# Mutating an antibody Fv against an Alteromonas helix-turn-helix protein

The target is a helix-turn-helix domain-containing protein from Alteromonas: MKNEHQKNSLESTYVDLINSKQLSQSELRLYIIIYSSSQEAFANGQLYSPSQEALGHILGCSQPQISRGLKKLSELGLIDYKDYRHNGAKLCIPVKPESAAKILSLH

The starting Fv, numbered sequentially along each chain: VH: EVQLVESGGGLVQPGGSLRLSCAASGFTFSDYNMHWVRQAPGKGLEWVASITPRFGLTYYADSVKGRFTISADTSKNTAYLQMNSLRAEDTAVYYCARGSTPGSPTPYTSFDYWGQGTLVTVSS VL: DIQMTQSPSSLSASVGDRVTITCRASQSIFGFLAWYQQKPGKAPKLLIYSASSLESGVPSRFSGSRSGTDFTLTISSLQPEDFATYYCQQYLSDLLTFGQGTKVEIK

Predicted starting complex, target first:
């Protein structure tokens, strides 16, 4: 496994995300928390379906601020949050950081 | 009525190129992801590529990465598959399909509408 | 990659028979599974999505179910128009994959 190449690519990706002018600092933090939490849930055999109130506690934001952030992330295509034809469960599926960086660079 | 119509298939020699088209109608093209799925003669279905026109993301099966390019022209409601460096194992009927979930940035969906398919034969 | 193993590869049945086709995922895909019907010379047609949800316009004799990583398509009373090849498809992972298909033939 070439950890050095993988590490350098990941660092470049996060630098691109941090430098994007399309996201506020809180919106970027929201995406990162969703991605990391989603990876952890999937590793444990679970789907990620966060409450907005729980996200607000993690990020120090009100539920309305979280709601607006999720809407913006969804409109930009950084998460898929609203459009699952799934039996009753509303899921939050983030795109990979590399895809997020690409989306933000195209806007 | 949703319709997808593929074109551009034909006979080509190994190493050659072809460009397939998928003309779409009956829905707001930019709201849906488009996919190419192929089926070799007498074989099963194999996903090839996907595009998210709204978000500008593309996805490819490992077997075609670096050789095939999926694209879309939303002004023409048309998806394309540019196939380069064709090999005998690329011989198949190529279907275009619409992803069921509108507005998704990922290819992770069932396919609710399919075109009729276009045959690509790679033979010397 | 998530491998989809379909069984049987073919079966023979008579009109009126109950037909069951099985698809097994190599890891959990939750309910992110679709079933397709394909007749010779035609494109596939979506029958079932989300493991058990019937697509609009599909006859109620078709049903889908899930037990862990095992998925089942059932045709309760086979009709002449149901002789076809059936495919399962997972849509959770980075790569979309299909089962190898099950051909249902007249006995």
């Amino acid at each position: 496994m070439k950890n050095e190449h993988q590490k350098n690519s990941l660092e470049s990706t996060y630098v691109d995300l941090i430098n994007s002018k399309q996201l506020s600092q809180s919106e970027l933090r929201l995406y990162i928390i969703i991605y990391s939490s989603s990876q952890e849930a999937f590793a444990n055999g679970q789907l990620y379906s966060p409450s907005q109130e729980a996200l607000g506690h993690i990020l120090g934001c009100s539920q309305p601020q979280i709601s607006r952030g999720l809407k913006k992330l969804s409109e930009l295509g950084l998460i898929d949050y609203k459009d699952y034809r799934h039996n009753g469960a509303k899921l939050c599926i983030p795109v990979k950081p590399e895809s997020a960086a690409k989306i933000l660079s195209l806007h | 009525e949703v319709q997808l119509v593929e074109s551009g298939g034909g006979l080509v020699q190994p190493g050659g190129s072809l460009r397939l088209s998928c003309a779409a109608s009956g829905f707001t093209f930019s709201d849906y992801n488009m996919h190419w799925v192929r089926q070799a003669p007498g074989k099963g279905l194999e996903w090839v590529a996907s595009i998210t026109p709204r978000f500008g993301l593309t996805y490819y099966a490992d077997s075609v990465k670096g050789r095939f390019t999926i694209s879309a022209d939303t002004s023409k409601n048309t998806a394309y598959l540019q196939m380069n460096s064709l090999r005998a194992e690329d011989t198949a009927v190529y279907y275009c399909a619409r992803g069921s979930t509108p507005g998704s940035p990922t290819p992770y969906t069932s396919f609710d509408y399919w075109g009729q398919g276009t045959l690509v034969t790679v033979s010397s | 990659d998530i491998q989809m193993t379909q069984s049987p590869s073919s079966l023979s049945a008579s009109v009126g028979d109950r037909v069951t086709i099985t698809c097994r995922a190599s890891q959990s895909i939750f309910g992110f599974l679709a079933w397709y019907q394909q007749k010779p010379g035609k494109a596939p047609k979506l029958l079932i999505y989300s493991a058990s949800s019937l697509e609009s316009g599909v006859p109620s004799r078709f049903s889908g179910s899930r037990s862990g990583t095992d998925f089942t398509l059932t045709i309760s009373s086979l009709q002449p128009e149901d002789f076809a090849t059936y495919y399962c498809q997972q849509y959770l992972s980075d790569l979309l994959t299909f089962g190898q298909g099950t051909k249902v033939e007249i006995k």

All structures and effects on binding described here come from computer prediction, not from experiments.

## CDR-H2 and CDR-L1

Step 1 makes VH L57->I, replacing a leucine that rests on target S99, K102 and I103. Predicted affinity is lower, and the complex has no reliable pose. Isoleucine is just as hydrophobic but branches nearer the backbone, so shape probably matters here. The starting design remains the template, the best design so far and the basis for the next step.

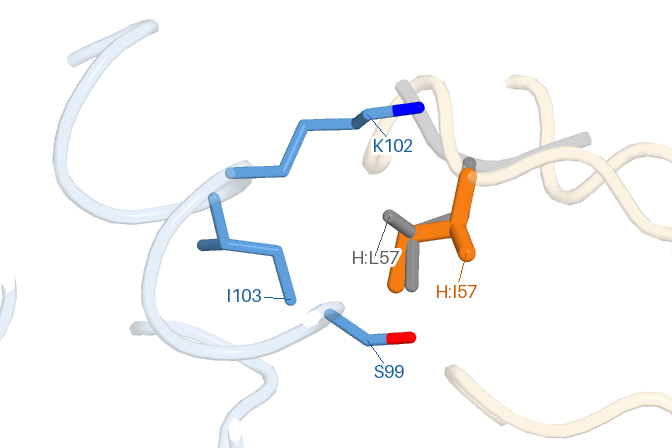
VH L57->I near target S99, K102 and I103, with the old side chain gray, the new one orange and target residues blue. The close-ups each come from a single predicted structure, whose polar contacts are dashed; the text goes by what most predictions agree on, which may be fewer bonds.

Step 2 combines VH F55->Y + VL F30->Y. The first ring lies against target L76 and G77, the second against target F42, G45, Q46 and L47. The calculation disfavors the pair and leaves the pose uncertain. Burying a hydroxyl without a partner may be costly at either site.

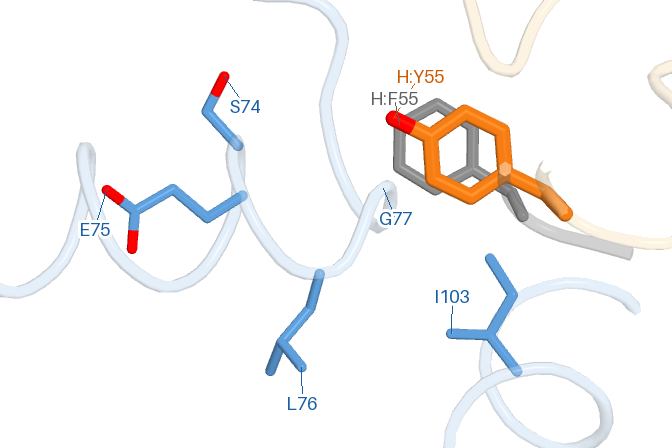
VH F55->Y beside target S74, E75, L76, G77 and I103.

In step 3, VH Y59->D replaces a tyrosine that only grazes target S99. The mutation is predicted to diminish binding. No dependable pose results, and so faint a contact does not explain the loss.

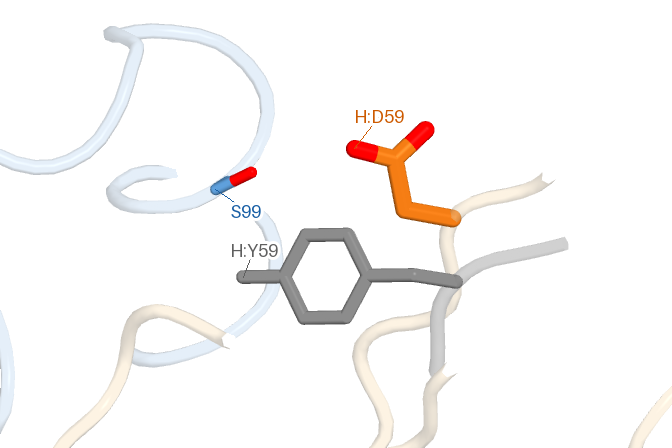
VH Y59->D beside target S99.

## CDR-H3, the VL loops and the target's strands

Step 4 tries VH P105->L, at a CDR-H3 proline nestled against target G77, D80 and V95. This is expected to reduce affinity. The new contacts are uncertain, but proline restricts the backbone and may hold the loop in a shape that leucine cannot.

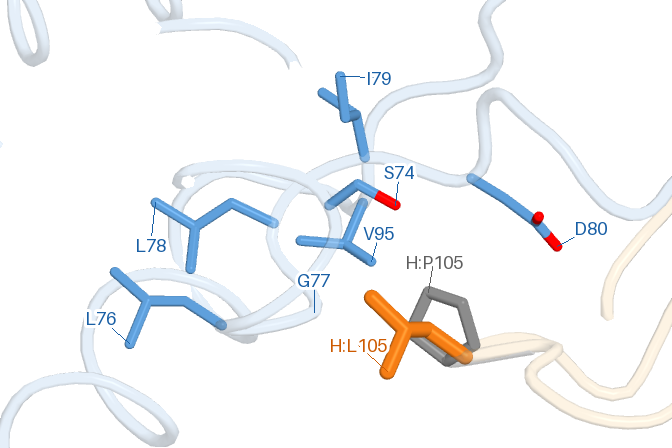
VH P105->L, laid onto the template's pose, near target G77, D80 and V95.

Step 5 introduces VL G31->W in CDR-L1, where glycine has no steady contact with the target. Predicted affinity is higher, and this design becomes the template. The tryptophan lies against target L47, R85 and L91. Its broad ring probably buries leucine surface and part of the arginine, which glycine has no side chain to reach.

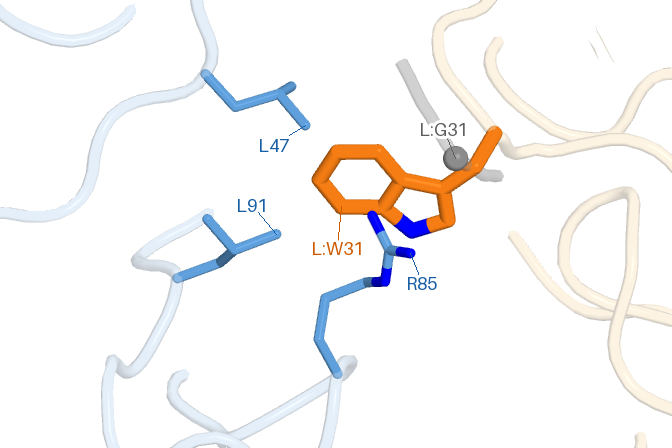
VL G31->W among target L47, R85 and L91.

Step 6, VH T106->I, changes a threonine that brushes target D80 and V95. The calculation favors it, so it joins the template. Isoleucine sits against target D80 and I93. It keeps threonine's branching while trading the hydroxyl for hydrocarbon, which likely suits the nonpolar I93.

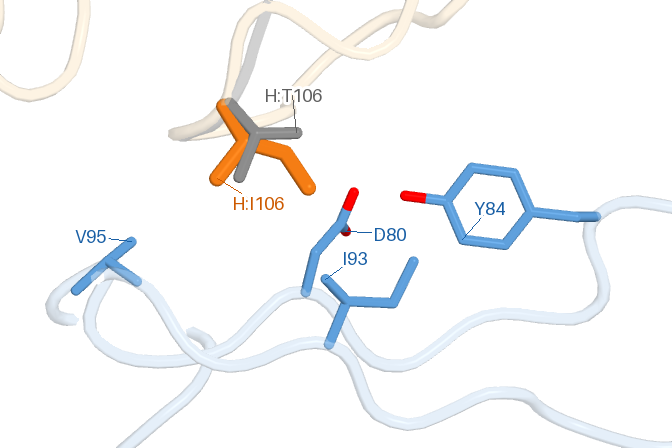
VH T106->I near target D80, Y84, I93 and V95.

Step 7 pairs VH P105->V + VL L92->E. The proline contacts target G77, D80 and V95, while the CDR-L3 leucine leans on target F42. Predicted affinity is far lower, with no trustworthy pose. A looser loop, a charge beside an aromatic ring, or both could be responsible.

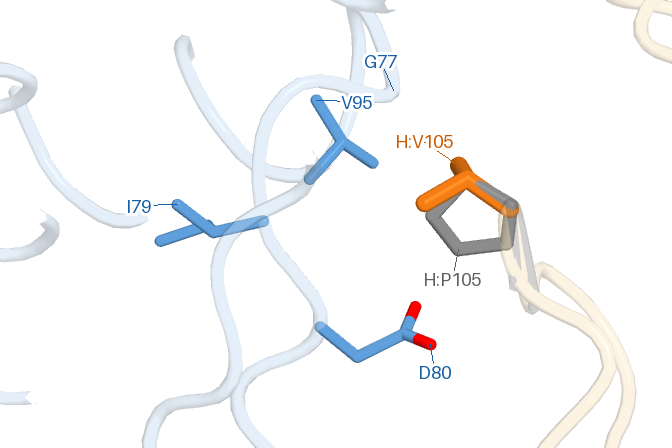
VH P105->V near target G77, I79, D80 and V95.

Step 8 changes the same proline alone, with VH P105->W. This is predicted to diminish binding sharply. Tryptophan touches target G77, hydrogen bonds to the backbone of target S74 and makes a backbone hydrogen bond with target D80. However, the packing against target V95 disappears, as does a contact between VL W31 and target Y84. The new bonds apparently cannot replace proline's compact fit.

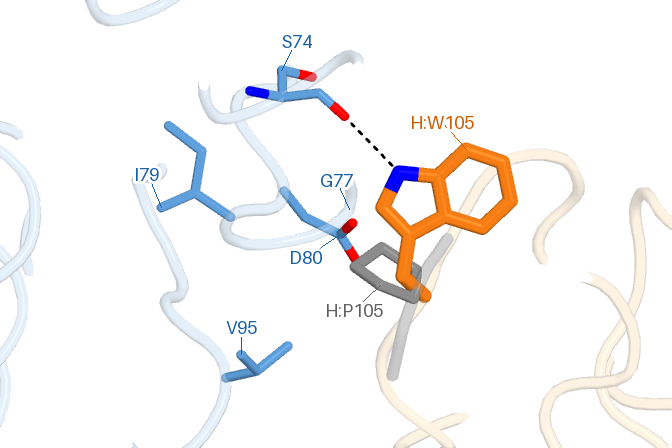
VH P105->W among target S74, G77, I79, D80 and V95.

Step 9 makes VH T52->S + VH G103->N + VH Y108->R. In the template, T52 has no consistent contact, G103 skims target K82, and Y108 rests on target I93. The trio is expected to enhance affinity and is carried forward. VH N103 makes a backbone hydrogen bond with target K82, VH S52 still has no steady partner, and VH R108 only grazes target I93. The salt bridge from VL D94 to target K96 is lost. The new bond may outweigh these losses, but no single mutation can be credited.

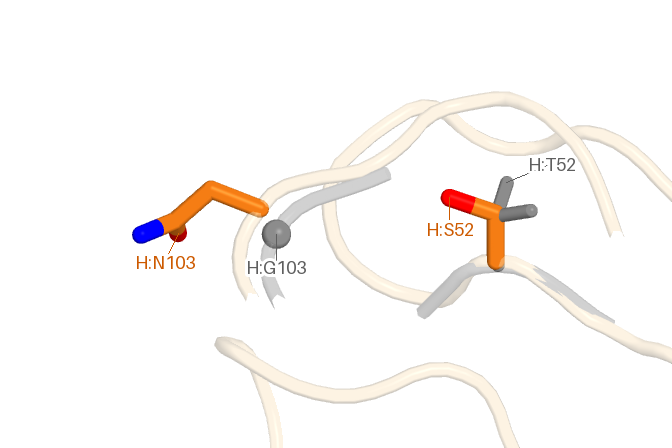
VH G103->N + VH T52->S, with no target residue close enough to be drawn.

## The target's helices, strands and F42 to L47 patch

Step 10 tests VH L57->V + VL D94->E. The leucine now contacts target S99 and I103, and the aspartate just reaches target K96. The calculation strongly disfavors the pair. Valine retains only I103, while glutamate brushes K96 and S99. Elsewhere, VH I106 shifts from target I93 to V95, VH R108 settles on I93, and VL W31 loses target Y84. Valine may be too short for its helix, though the glutamate could also contribute.

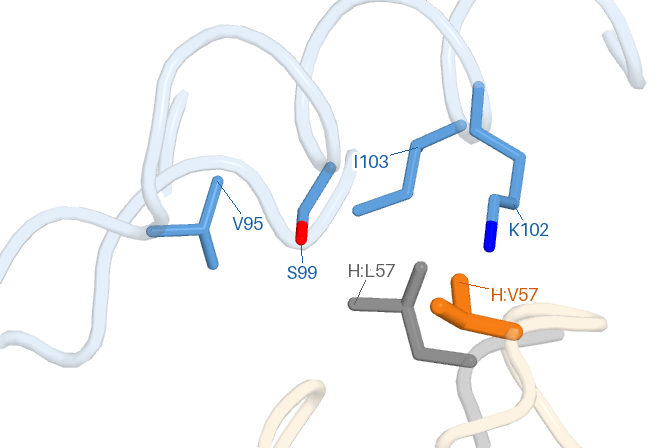
VH L57->V near target V95, S99, K102 and I103.

In step 11, VH P105->Y + VL L92->I replaces the proline on target G77, D80 and V95 and the leucine on target F42. Predicted affinity is much lower, and the pose is unresolved. Given the earlier proline replacements, tyrosine is the likelier cause, but isoleucine is not cleared.

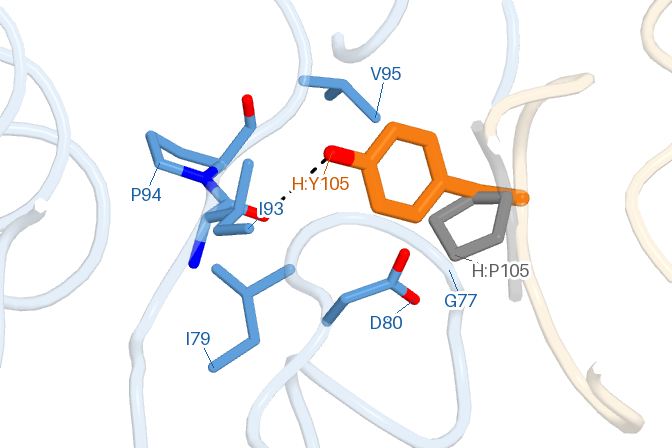
VH P105->Y near target G77, D80, I93 and V95.

Step 12 applies VH F55->L + VL F32->T. The VH ring covers target L76 and G77, and the VL ring, in this template, meets target L47. The pair is expected to reduce affinity greatly, and no reliable pose emerges. Smaller side chains probably leave nonpolar surface uncovered at one or both sites.

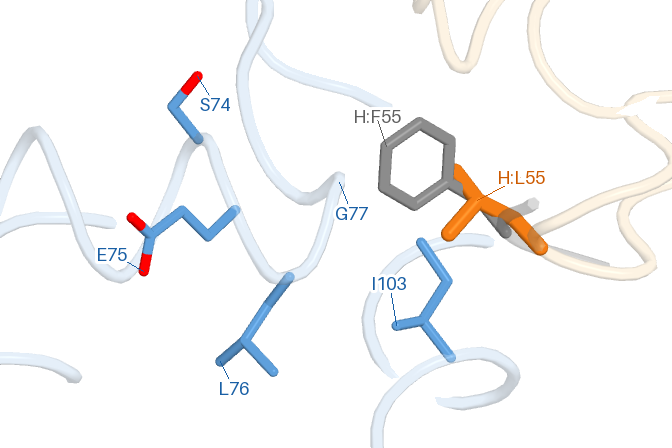
VH F55->L beside target S74, E75, L76, G77 and I103.

Step 13 makes VH I106->T + VL W31->Q. The isoleucine lies on target D80 and I93, and the tryptophan spans target L47, Y84, R85 and L91. This is predicted to diminish binding. Threonine only skims target D80 and V95, and glutamine hardly reaches L47. VH N103 also loses its bond to target K82. Although VH R108 gains target I93 and VL F32 gains target L91, these seem a poor exchange for the hydrophobic packing of steps 5 and 6.

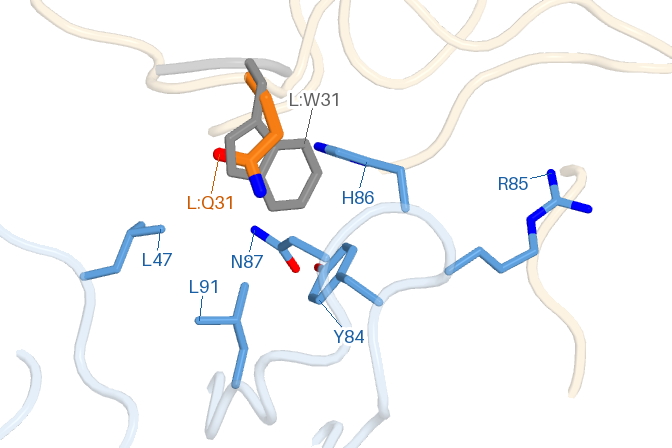
VL W31->Q near target L47, Y84, R85 and L91.

Step 14, VH L57->W, enlarges the residue facing target S99 and I103. It is heavily disfavored by the calculation, which cannot place the Fv with confidence. The bulky ring may not fit against this helix.

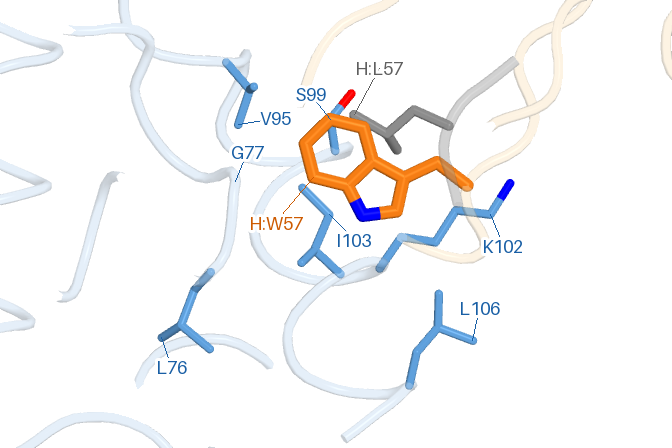
VH L57->W among target L76, S99, K102, I103 and L106.

Step 15 combines VL F30->W + VL L92->V + VL D94->N. The phenylalanine lies along target G45, Q46 and L47, the leucine meets target F42, and the aspartate lightly touches target K96. Predicted affinity is far lower. Without a dependable pose, crowding by tryptophan, valine's shorter reach and the lost charge all remain possible causes.

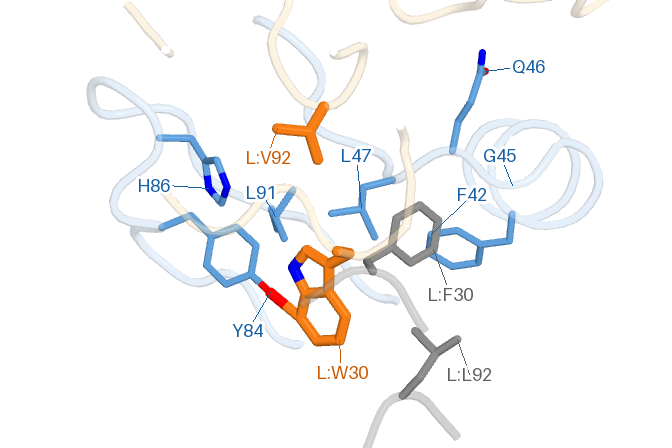
VL F30->W + VL L92->V near target F42, G45, Q46 and L47.

In step 16, VH L57->G + VH I106->S changes the leucine on target S99 and I103 and the isoleucine on target D80 and I93. The pair is expected to reduce affinity steeply, and its pose is uncertain. Removing hydrocarbon from two separate contacts likely leaves too little buried surface.

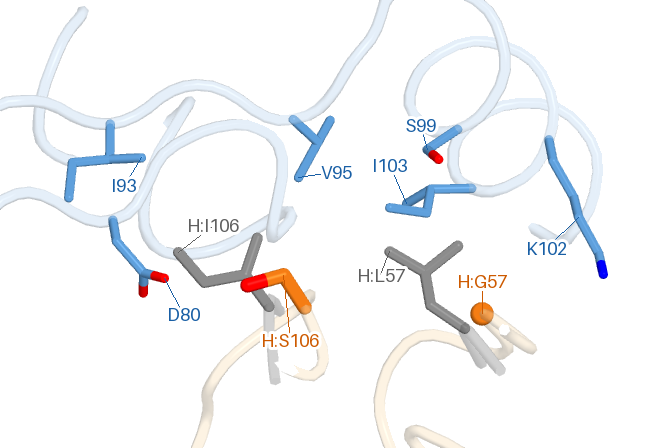
VH L57->G + VH I106->S near target D80, I93, S99 and I103.

Step 17 tries VH R54->K + VL L92->M. The arginine has no steady target contact, and the leucine rests on target F42. The pair is predicted to boost binding and enters the template. Lysine likewise finds no lasting partner, while methionine reaches both target F42 and L47. VL F32 gains target L91, although VL W31 loses target Y84 and VH P102 loses a backbone hydrogen bond to target K82. Methionine's long, flexible chain plausibly fills the patch better, but its effect is not separated from the lysine's.

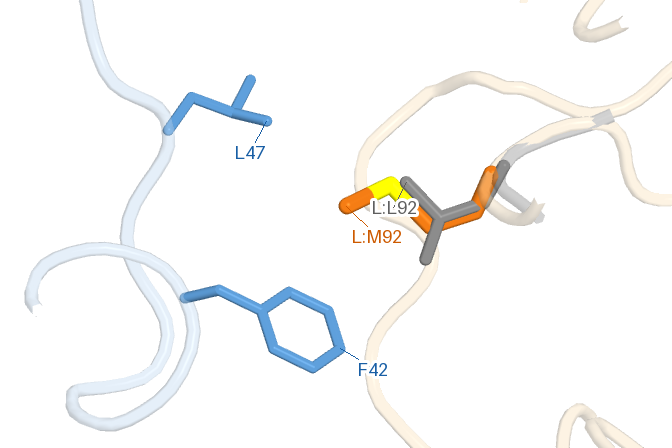
VL L92->M beside target F42 and L47.

## The whole interface

The best design comes from step 17, and its predicted affinity is far higher than that of the start. It carries VH T52->S + VH R54->K + VH G103->N + VH T106->I + VH Y108->R + VL G31->W + VL L92->M, and its interface is modelled with confidence.

Its sequence: VH: EVQLVESGGGLVQPGGSLRLSCAASGFTFSDYNMHWVRQAPGKGLEWVASISPKFGLTYYADSVKGRFTISADTSKNTAYLQMNSLRAEDTAVYYCARGSTPNSPIPRTSFDYWGQGTLVTVSS VL: DIQMTQSPSSLSASVGDRVTITCRASQSIFWFLAWYQQKPGKAPKLLIYSASSLESGVPSRFSGSRSGTDFTLTISSLQPEDFATYYCQQYMSDLLTFGQGTKVEIK

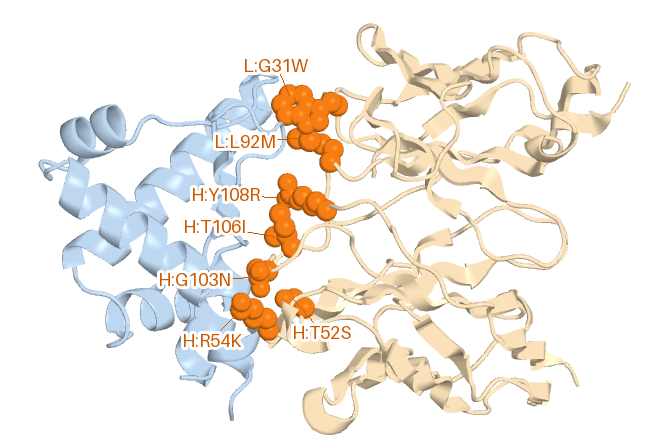
The final complex, with the target pale blue, the binder pale orange and side chains that differ from the start as orange spheres.

Against this target, the predictions favor closely fitted nonpolar side chains in three areas. At the target's strands, they favor proline at VH 105 against G77, D80 and V95, and isoleucine at VH 106 against D80 and I93. Hydrogen bonds from VH N103 to target K82 and from VH S104 to target D80 accompany that packing.

At the helices, they favor leucine at VH 57 against target S99 and I103, and probably phenylalanine at VH 55 against target L76 and the adjoining G77.

Around target L47, they favor a large aromatic at VL 31, flanked by VL F30 and F32. A flexible nonpolar residue such as methionine appears to suit VL 92, beside target F42. The salt bridge to target K96 seems dispensable.

The predictions argue against replacing VH P105 or VH L57, even with similar residues, and against aspartate at VH 59. Combinations that shrink the main hydrophobic contacts or make them more polar are also disfavored. The clearest predicted gains come from adding nonpolar surface where the binder previously made little or no contact.